# A nanobody against a DUF1330 protein

An arginine on one of the target's helices meets several nanobody side chains at once: an aspartate, an asparagine and some leucines. The target is a DUF1330 domain-containing protein from Pseudomonadota, possibly a single domain of it. The structures and binding effects described here are model predictions, not experimental findings.

Target sequence: MPAYMVAEVEFIPGPALDHYRALAGAAIAAHGGTFLVRGQEKTVTEGEHRFRRVIIVAFPSLDAAERWYRSAEYAEALRASGKAMHRTLYLVDGVPP

Starting nanobody: DVQLVESGGGLVQPGGSLRLSCAYSGSTYGIFLMDWYRQAPGKERELVAGIIDIGSKYADSTNYADSVKGRFTISRDSAKNTVYLQMNSLKPEDTAVYYCNALLRVSGRDYDYWGQGTQVTVSS

Numbering runs sequentially along each chain, rather than by an antibody scheme. That arginine is the target's R79. The nanobody's CDR2 lies against the target's helical E66, R70 and A75, while CDR3 reaches loop residue R50 and strand residue R87. Each candidate is made from the current lead, initially the starting design, and compared with it. All replacements are in the binder.

## The helical face

Q: Are D35→E in CDR1 and I52→E in CDR2 together expected to increase affinity?

A: No; a large decrease is expected. In the lead, D35 forms a salt bridge with the target's R79, and I52 rests against its R70 and A75. The candidate has no reliable pose. Lengthening the acid may spoil the bridge, and a charge may suit the isoleucine's site poorly, but the effects cannot be separated.

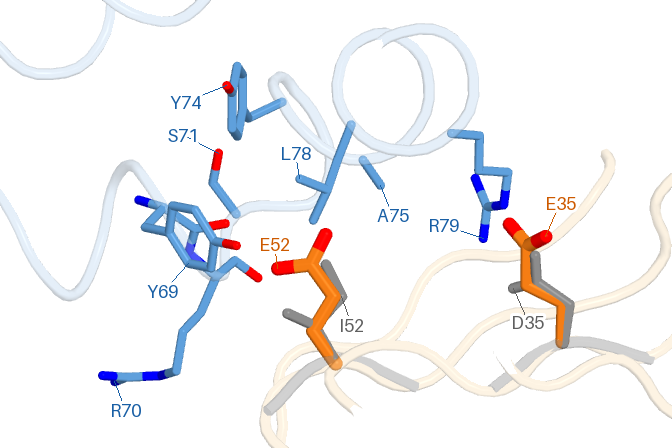
D35→E and I52→E laid onto the earlier pose near target R70, A75 and R79, with old side chains gray, new ones orange and target residues blue. Throughout, dashed lines are the polar contacts of just the one model drawn; the text counts only contacts that most of the models share.

Q: In predicted binding, is L33→D in CDR1 an improvement or a regression?

A: A large regression. L33 lies against the target's R79, and with aspartate the model cannot place the binder confidently. An acid beside an arginine sounds attractive, but arginine also has a hydrocarbon stem, and the leucine probably supplies the nonpolar cover it needs.

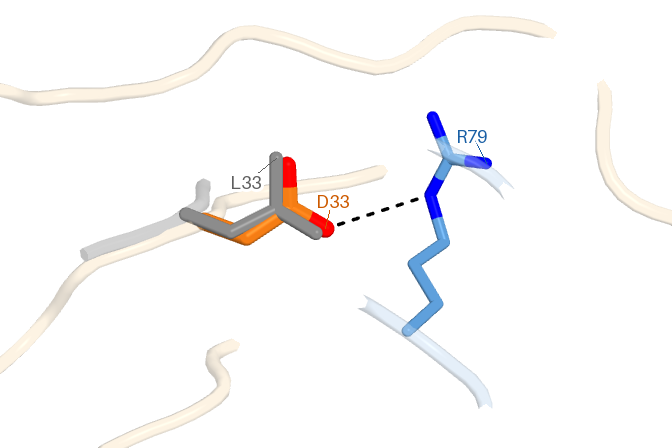
L33→D beside target R79.

## CDR3 and the strand

Q: What is the predicted verdict on R105→V with G108→T in CDR3: help, hindrance or neither?

A: A hindrance. R105 hydrogen-bonds to the target's S81 and leans on its R87, while G108 bonds to R87 backbone to backbone. No dependable pose remains. Valine cannot make that side-chain hydrogen bond, and threonine restricts the backbone more than glycine; either could matter.

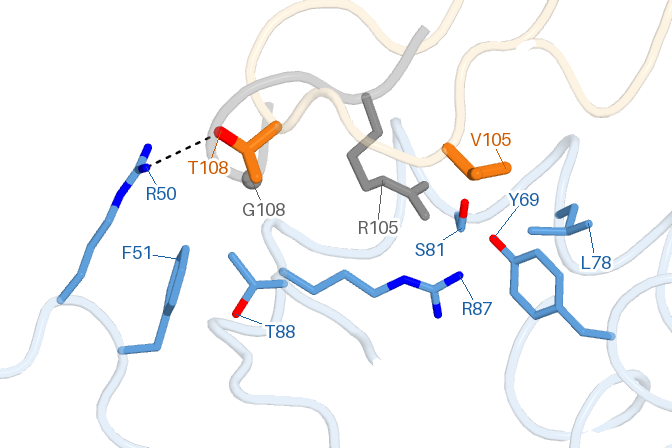
R105→V and G108→T near target S81, R87 and T88.

Q: Is R109→Y in CDR3 expected to increase affinity?

A: Yes, an increase is expected. The arginine only grazes the target's H86, whereas tyrosine settles against both F51 and H86. An aromatic ring plausibly suits these ring-bearing neighbours. The binder's I52 also gains contact with target Y69 and L78. This candidate becomes the current lead.

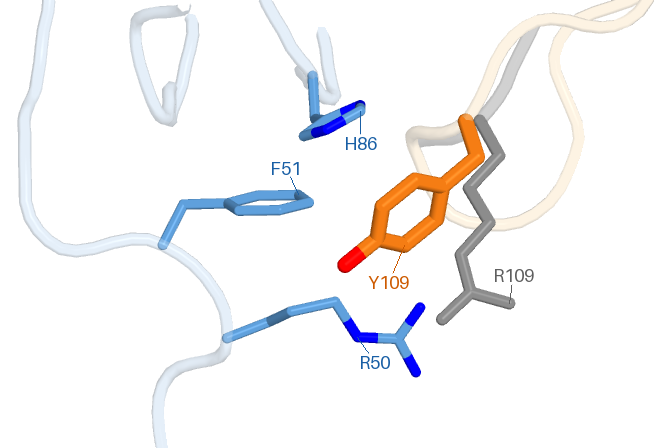
R109→Y with target R50, F51 and H86.

Q: Is G108→E with Y109→Q a predicted improvement or regression?

A: A large regression. E108 gains a salt bridge to the target's R50 and touches F51, R87 and T88, but the backbone bond to R87 disappears. Q109 merely brushes H86, and the binder's I52 and R105 lose packing too. The new bridge apparently cannot repay these losses.

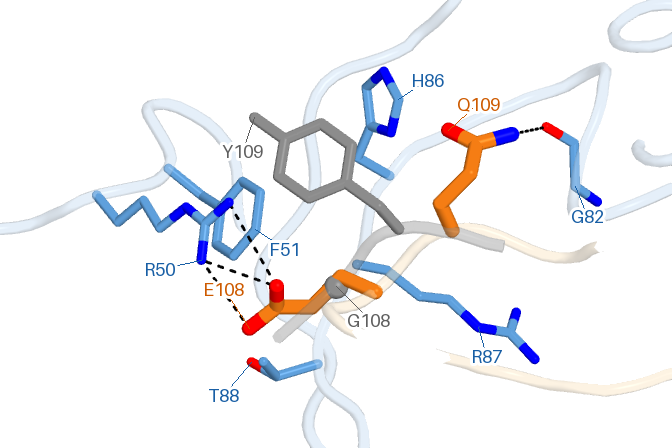
G108→E and Y109→Q near target R50, F51, H86 and R87.

## CDR1 and CDR3 together

Q: Do L33→E in CDR1, with L103→F and S107→T in CDR3, help or hinder predicted binding?

A: They hinder it greatly. In the lead, L33 covers the target's R79, L103 skims it, and the backbone of S107 bonds to R50. The candidate yields no trustworthy pose. An acid at 33 is a suspect, given the aspartate result, but the other replacements may contribute.

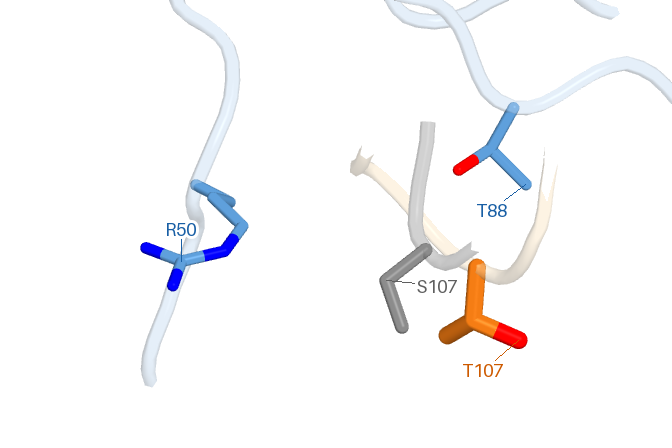
S107→T near target R50 and T88.

Q: Should we expect higher affinity from F32→Y in CDR1, with S107→V and D110→Q in CDR3?

A: Yes, an increase is expected. Y32 keeps the contact with the target's L78, and Q110 the contact with G82. V107 trades a backbone hydrogen bond for packing against R50, while the binder's R105 gains bonds to the backbones of target S81 and M85. CDR3 may be better seated, though no single replacement can take the credit. All three enter the current lead.

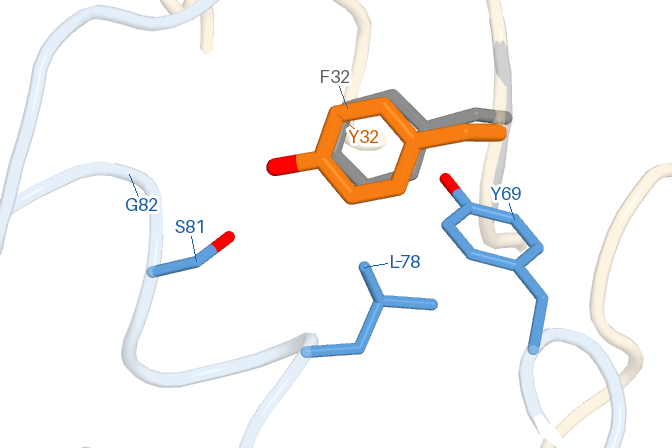
F32→Y near target Y69, L78, S81 and G82.

Q: For computed binding, is Y32→F with V107→R an improvement or a regression?

A: An improvement. The restored F32 still rests on the target's L78. R107 both lies along the target's R50 and bonds to it through the backbone, which may outweigh their like charges. Q110 gains a hydrogen bond to the backbone of target G82, while R105 gives up its recent backbone partners. Both replacements carry forward.

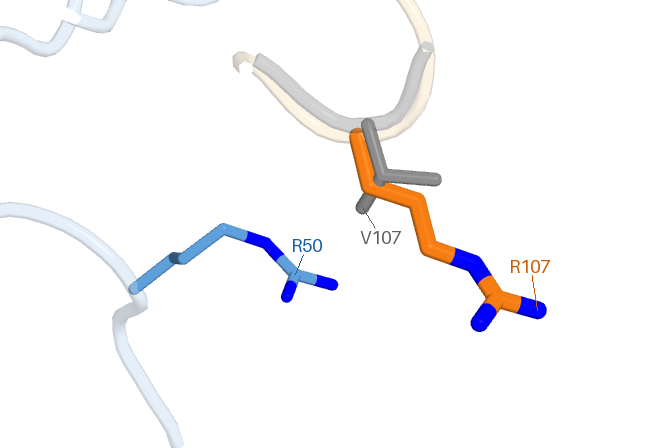
V107→R beside target R50.

## CDR2 around R70

Q: What is the predicted verdict on D53→M with I54→G in CDR2?

A: Neither help nor hindrance, really. D53 has a salt bridge with the target's R70; M53 offers a backbone hydrogen bond instead. I54 has no steady target contact, and G54 hardly reaches R70. The binder's Y58 loses its hydrogen bond to target E66. The salt bridge seems replaceable in this combination, and the lead stands.

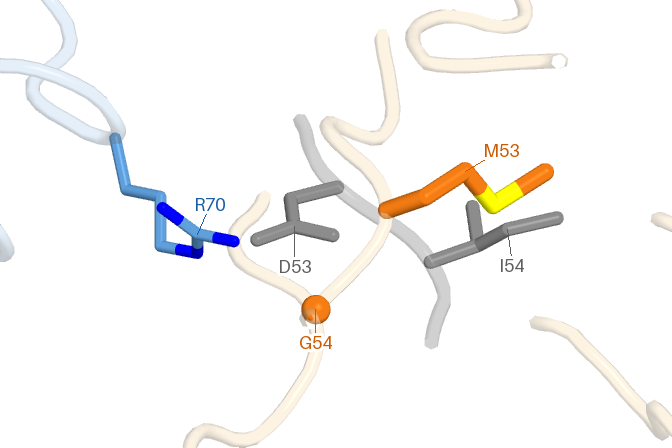
D53→M and I54→G beside target R70.

Q: Are D53→M and I54→G, now joined by K57→R in CDR2, expected to increase affinity?

A: No; essentially no change is expected. Positions 53 and 54 behave as before. K57 only brushes the target's E66, and R57 finds no steady partner, so the swap probably has little to act on. Y58 loses its bond to E66 and its packing on R70, at no evident net cost.

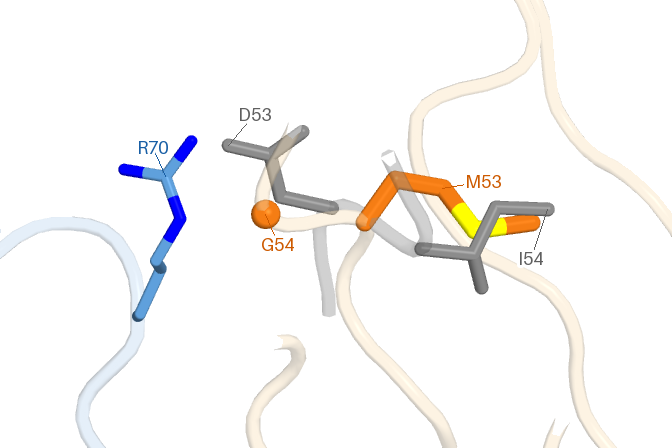
D53→M and I54→G next to target R70.

Q: Is I54→G with L103→K a predicted improvement or regression?

A: Neither; it performs on par. G54 just reaches the target's R70, and K103, like the leucine, only skims R79. The binder's D53 gains a backbone bond to R70, while I52 and Y58 shed some contacts. Both replaced positions appear peripheral, and the lead is unchanged.

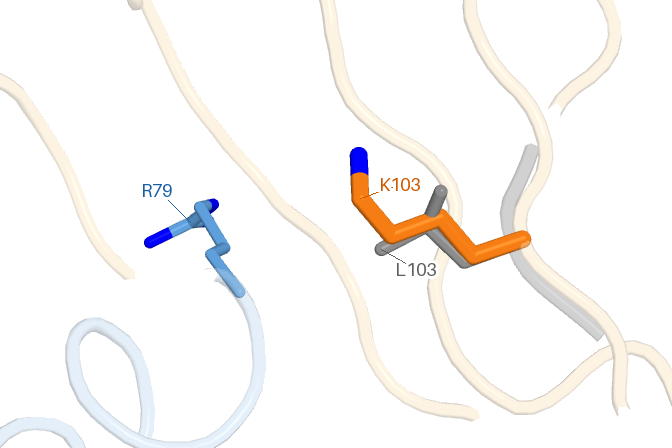
L103→K near target R79.

## Around L78 and R79

Q: Are F32→R, I54→P and R107→S together predicted to help or hinder?

A: They hinder. R32 only grazes the target's Y69 and L78, where phenylalanine sat against L78. P54, like isoleucine, makes no lasting contact. S107 keeps the backbone bond to R50 but loses the packing. The binder's D35 and I52 also lose packing, although L33 gains L78. Thinner nonpolar contact is a plausible cause, with the blame undivided.

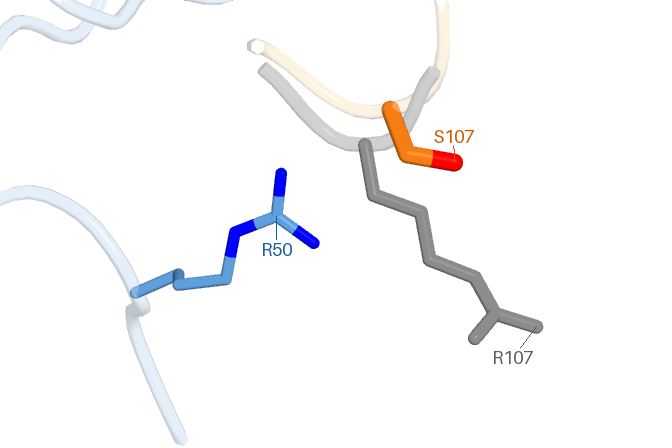
R107→S beside target R50.

Q: Is D35→Y with K57→R expected to increase affinity?

A: No; a large decrease is expected. Y35 scarcely meets the target's R79, so the salt bridge is gone, and the binder's L33 and F32 leave R79 and L78 respectively. New bonds, including R57 to target D63 and Y37 to R79, do not compensate. Since K57→R made little difference earlier, losing D35 is the likelier cause.

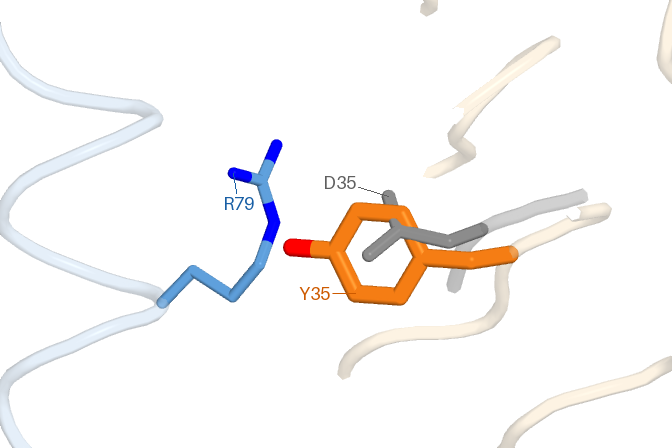
D35→Y beside target R79.

Q: In predicted binding, is L103→Q an improvement or a regression?

A: A regression. Leucine skims the target's R79, and glutamine skims R79 and G82. The binder's R105 and Q110 even gain hydrogen bonds to the target's S81, M85 and H86. The contacts do not explain this outcome, especially as lysine was tolerated here alongside I54→G.

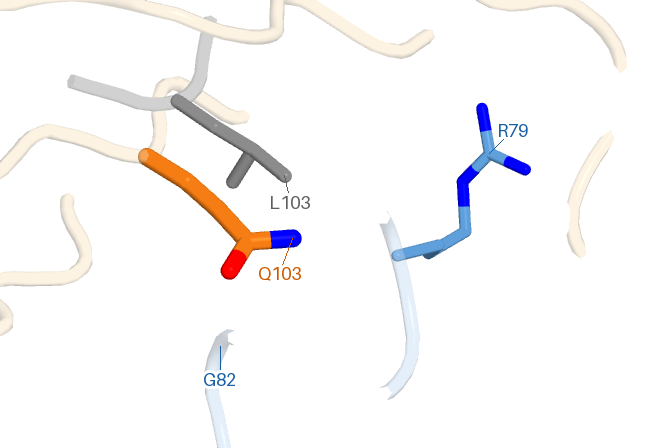
L103→Q near target R79 and G82.

## CDR3 and its neighbours

Q: What is the predicted verdict on R105→E: help, hindrance or neither?

A: A hindrance. R105 bonds to the target's S81 and lies against R87 despite their like charges. Glutamate hardly reaches R87 or T88, and the binder's R107 loses its backbone bond to R50, though Q110 picks up S81. Arginine's reach and hydrogen bonding seem to matter more than charge matching.

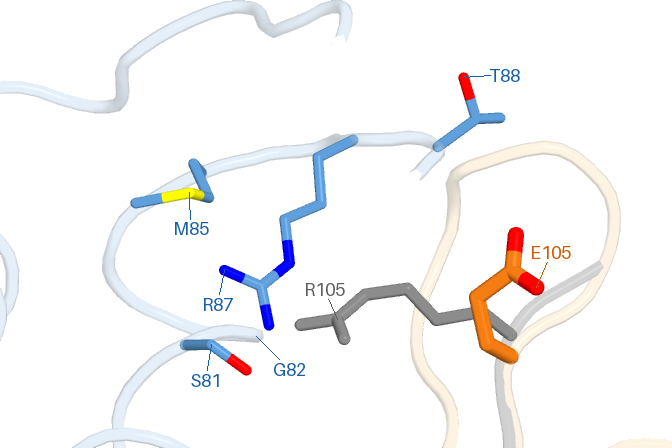
R105→E near target S81, R87 and T88.

Q: Are I52→Y and G108→M together expected to increase affinity?

A: No; a large decrease is expected. Y52 adds bonds to the backbones of target S71 and A75 but loses Y69. M108 keeps the backbone bond to R87 and adds contact with R50 and F51. However, the binder's R105 loses its hold on S81 and R87, and R107 its bond to R50. The added bulk may displace CDR3, though neither replacement is tested alone.

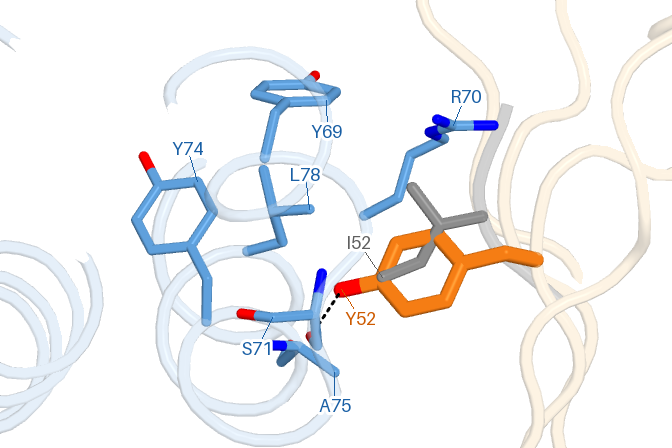
I52→Y among target Y69, R70, S71, A75 and L78.

Q: Is Y109→R with Q110→R a predicted improvement or regression?

A: A large regression. In the lead, Y109 lies against the target's F51 and H86, and Q110 bonds to the backbone of G82. The candidate has no convincing pose. It undoes the helpful tyrosine and adds positive charge near an arginine-rich surface; both may hurt.

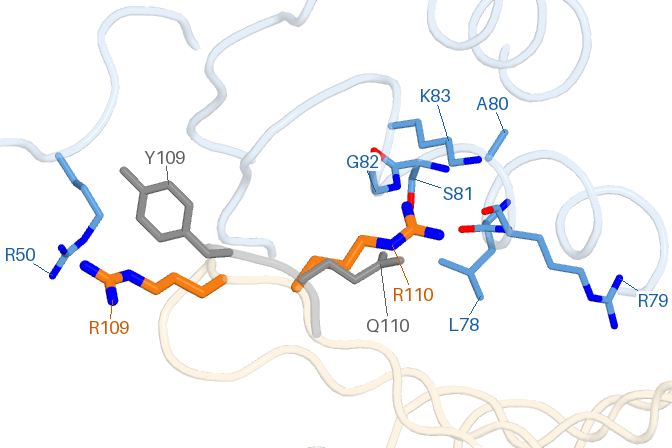
Y109→R and Q110→R laid onto the earlier pose near target R50, R79, S81 and G82.

## The resulting interface

The best design overall comes from the Y32→F, V107→R candidate, and differs from the start by S107→R, R109→Y and D110→Q. Its modelled interface is confident, and its predicted binding is far better than the start's.

Final nanobody: DVQLVESGGGLVQPGGSLRLSCAYSGSTYGIFLMDWYRQAPGKERELVAGIIDIGSKYADSTNYADSVKGRFTISRDSAKNTVYLQMNSLKPEDTAVYYCNALLRVRGYQYDYWGQGTQVTVSS

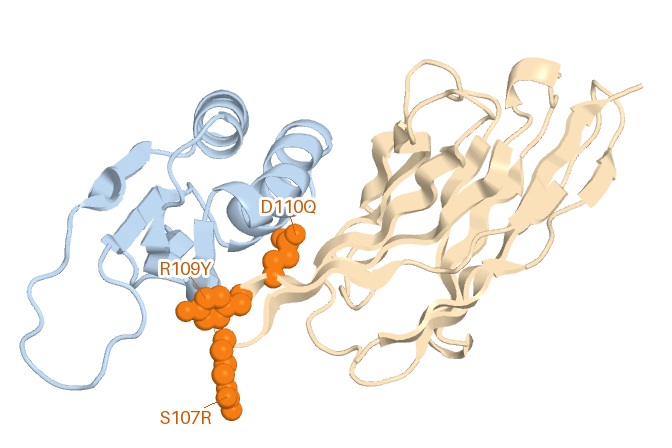
The whole final complex, with the target pale blue, the binder pale orange and side chains that differ from the start as orange spheres.

So what does this target want? On the helical face, the predictions favor a short acid at binder position 35 and a nonpolar leucine at 33, both meeting the target's R79. They favor an aromatic ring at 32 against L78 and isoleucine at 52 against Y69, R70, A75 and L78, although the evidence for 32, 35 and 52 comes from combined replacements. Positions 53, 54 and 57 appear more forgiving.

In CDR3, the predictions favor tyrosine at 109 against the target's F51 and H86, arginine at 105 reaching S81 and R87, and glycine at 108 pairing with the R87 backbone. Arginine at 107 along R50 and glutamine at 110 beside G82 are favored in combination. The predictions argue against glutamine at 103, against candidates that enlarge 108, and against acids at 33 or 105, however inviting the target's arginines make them look.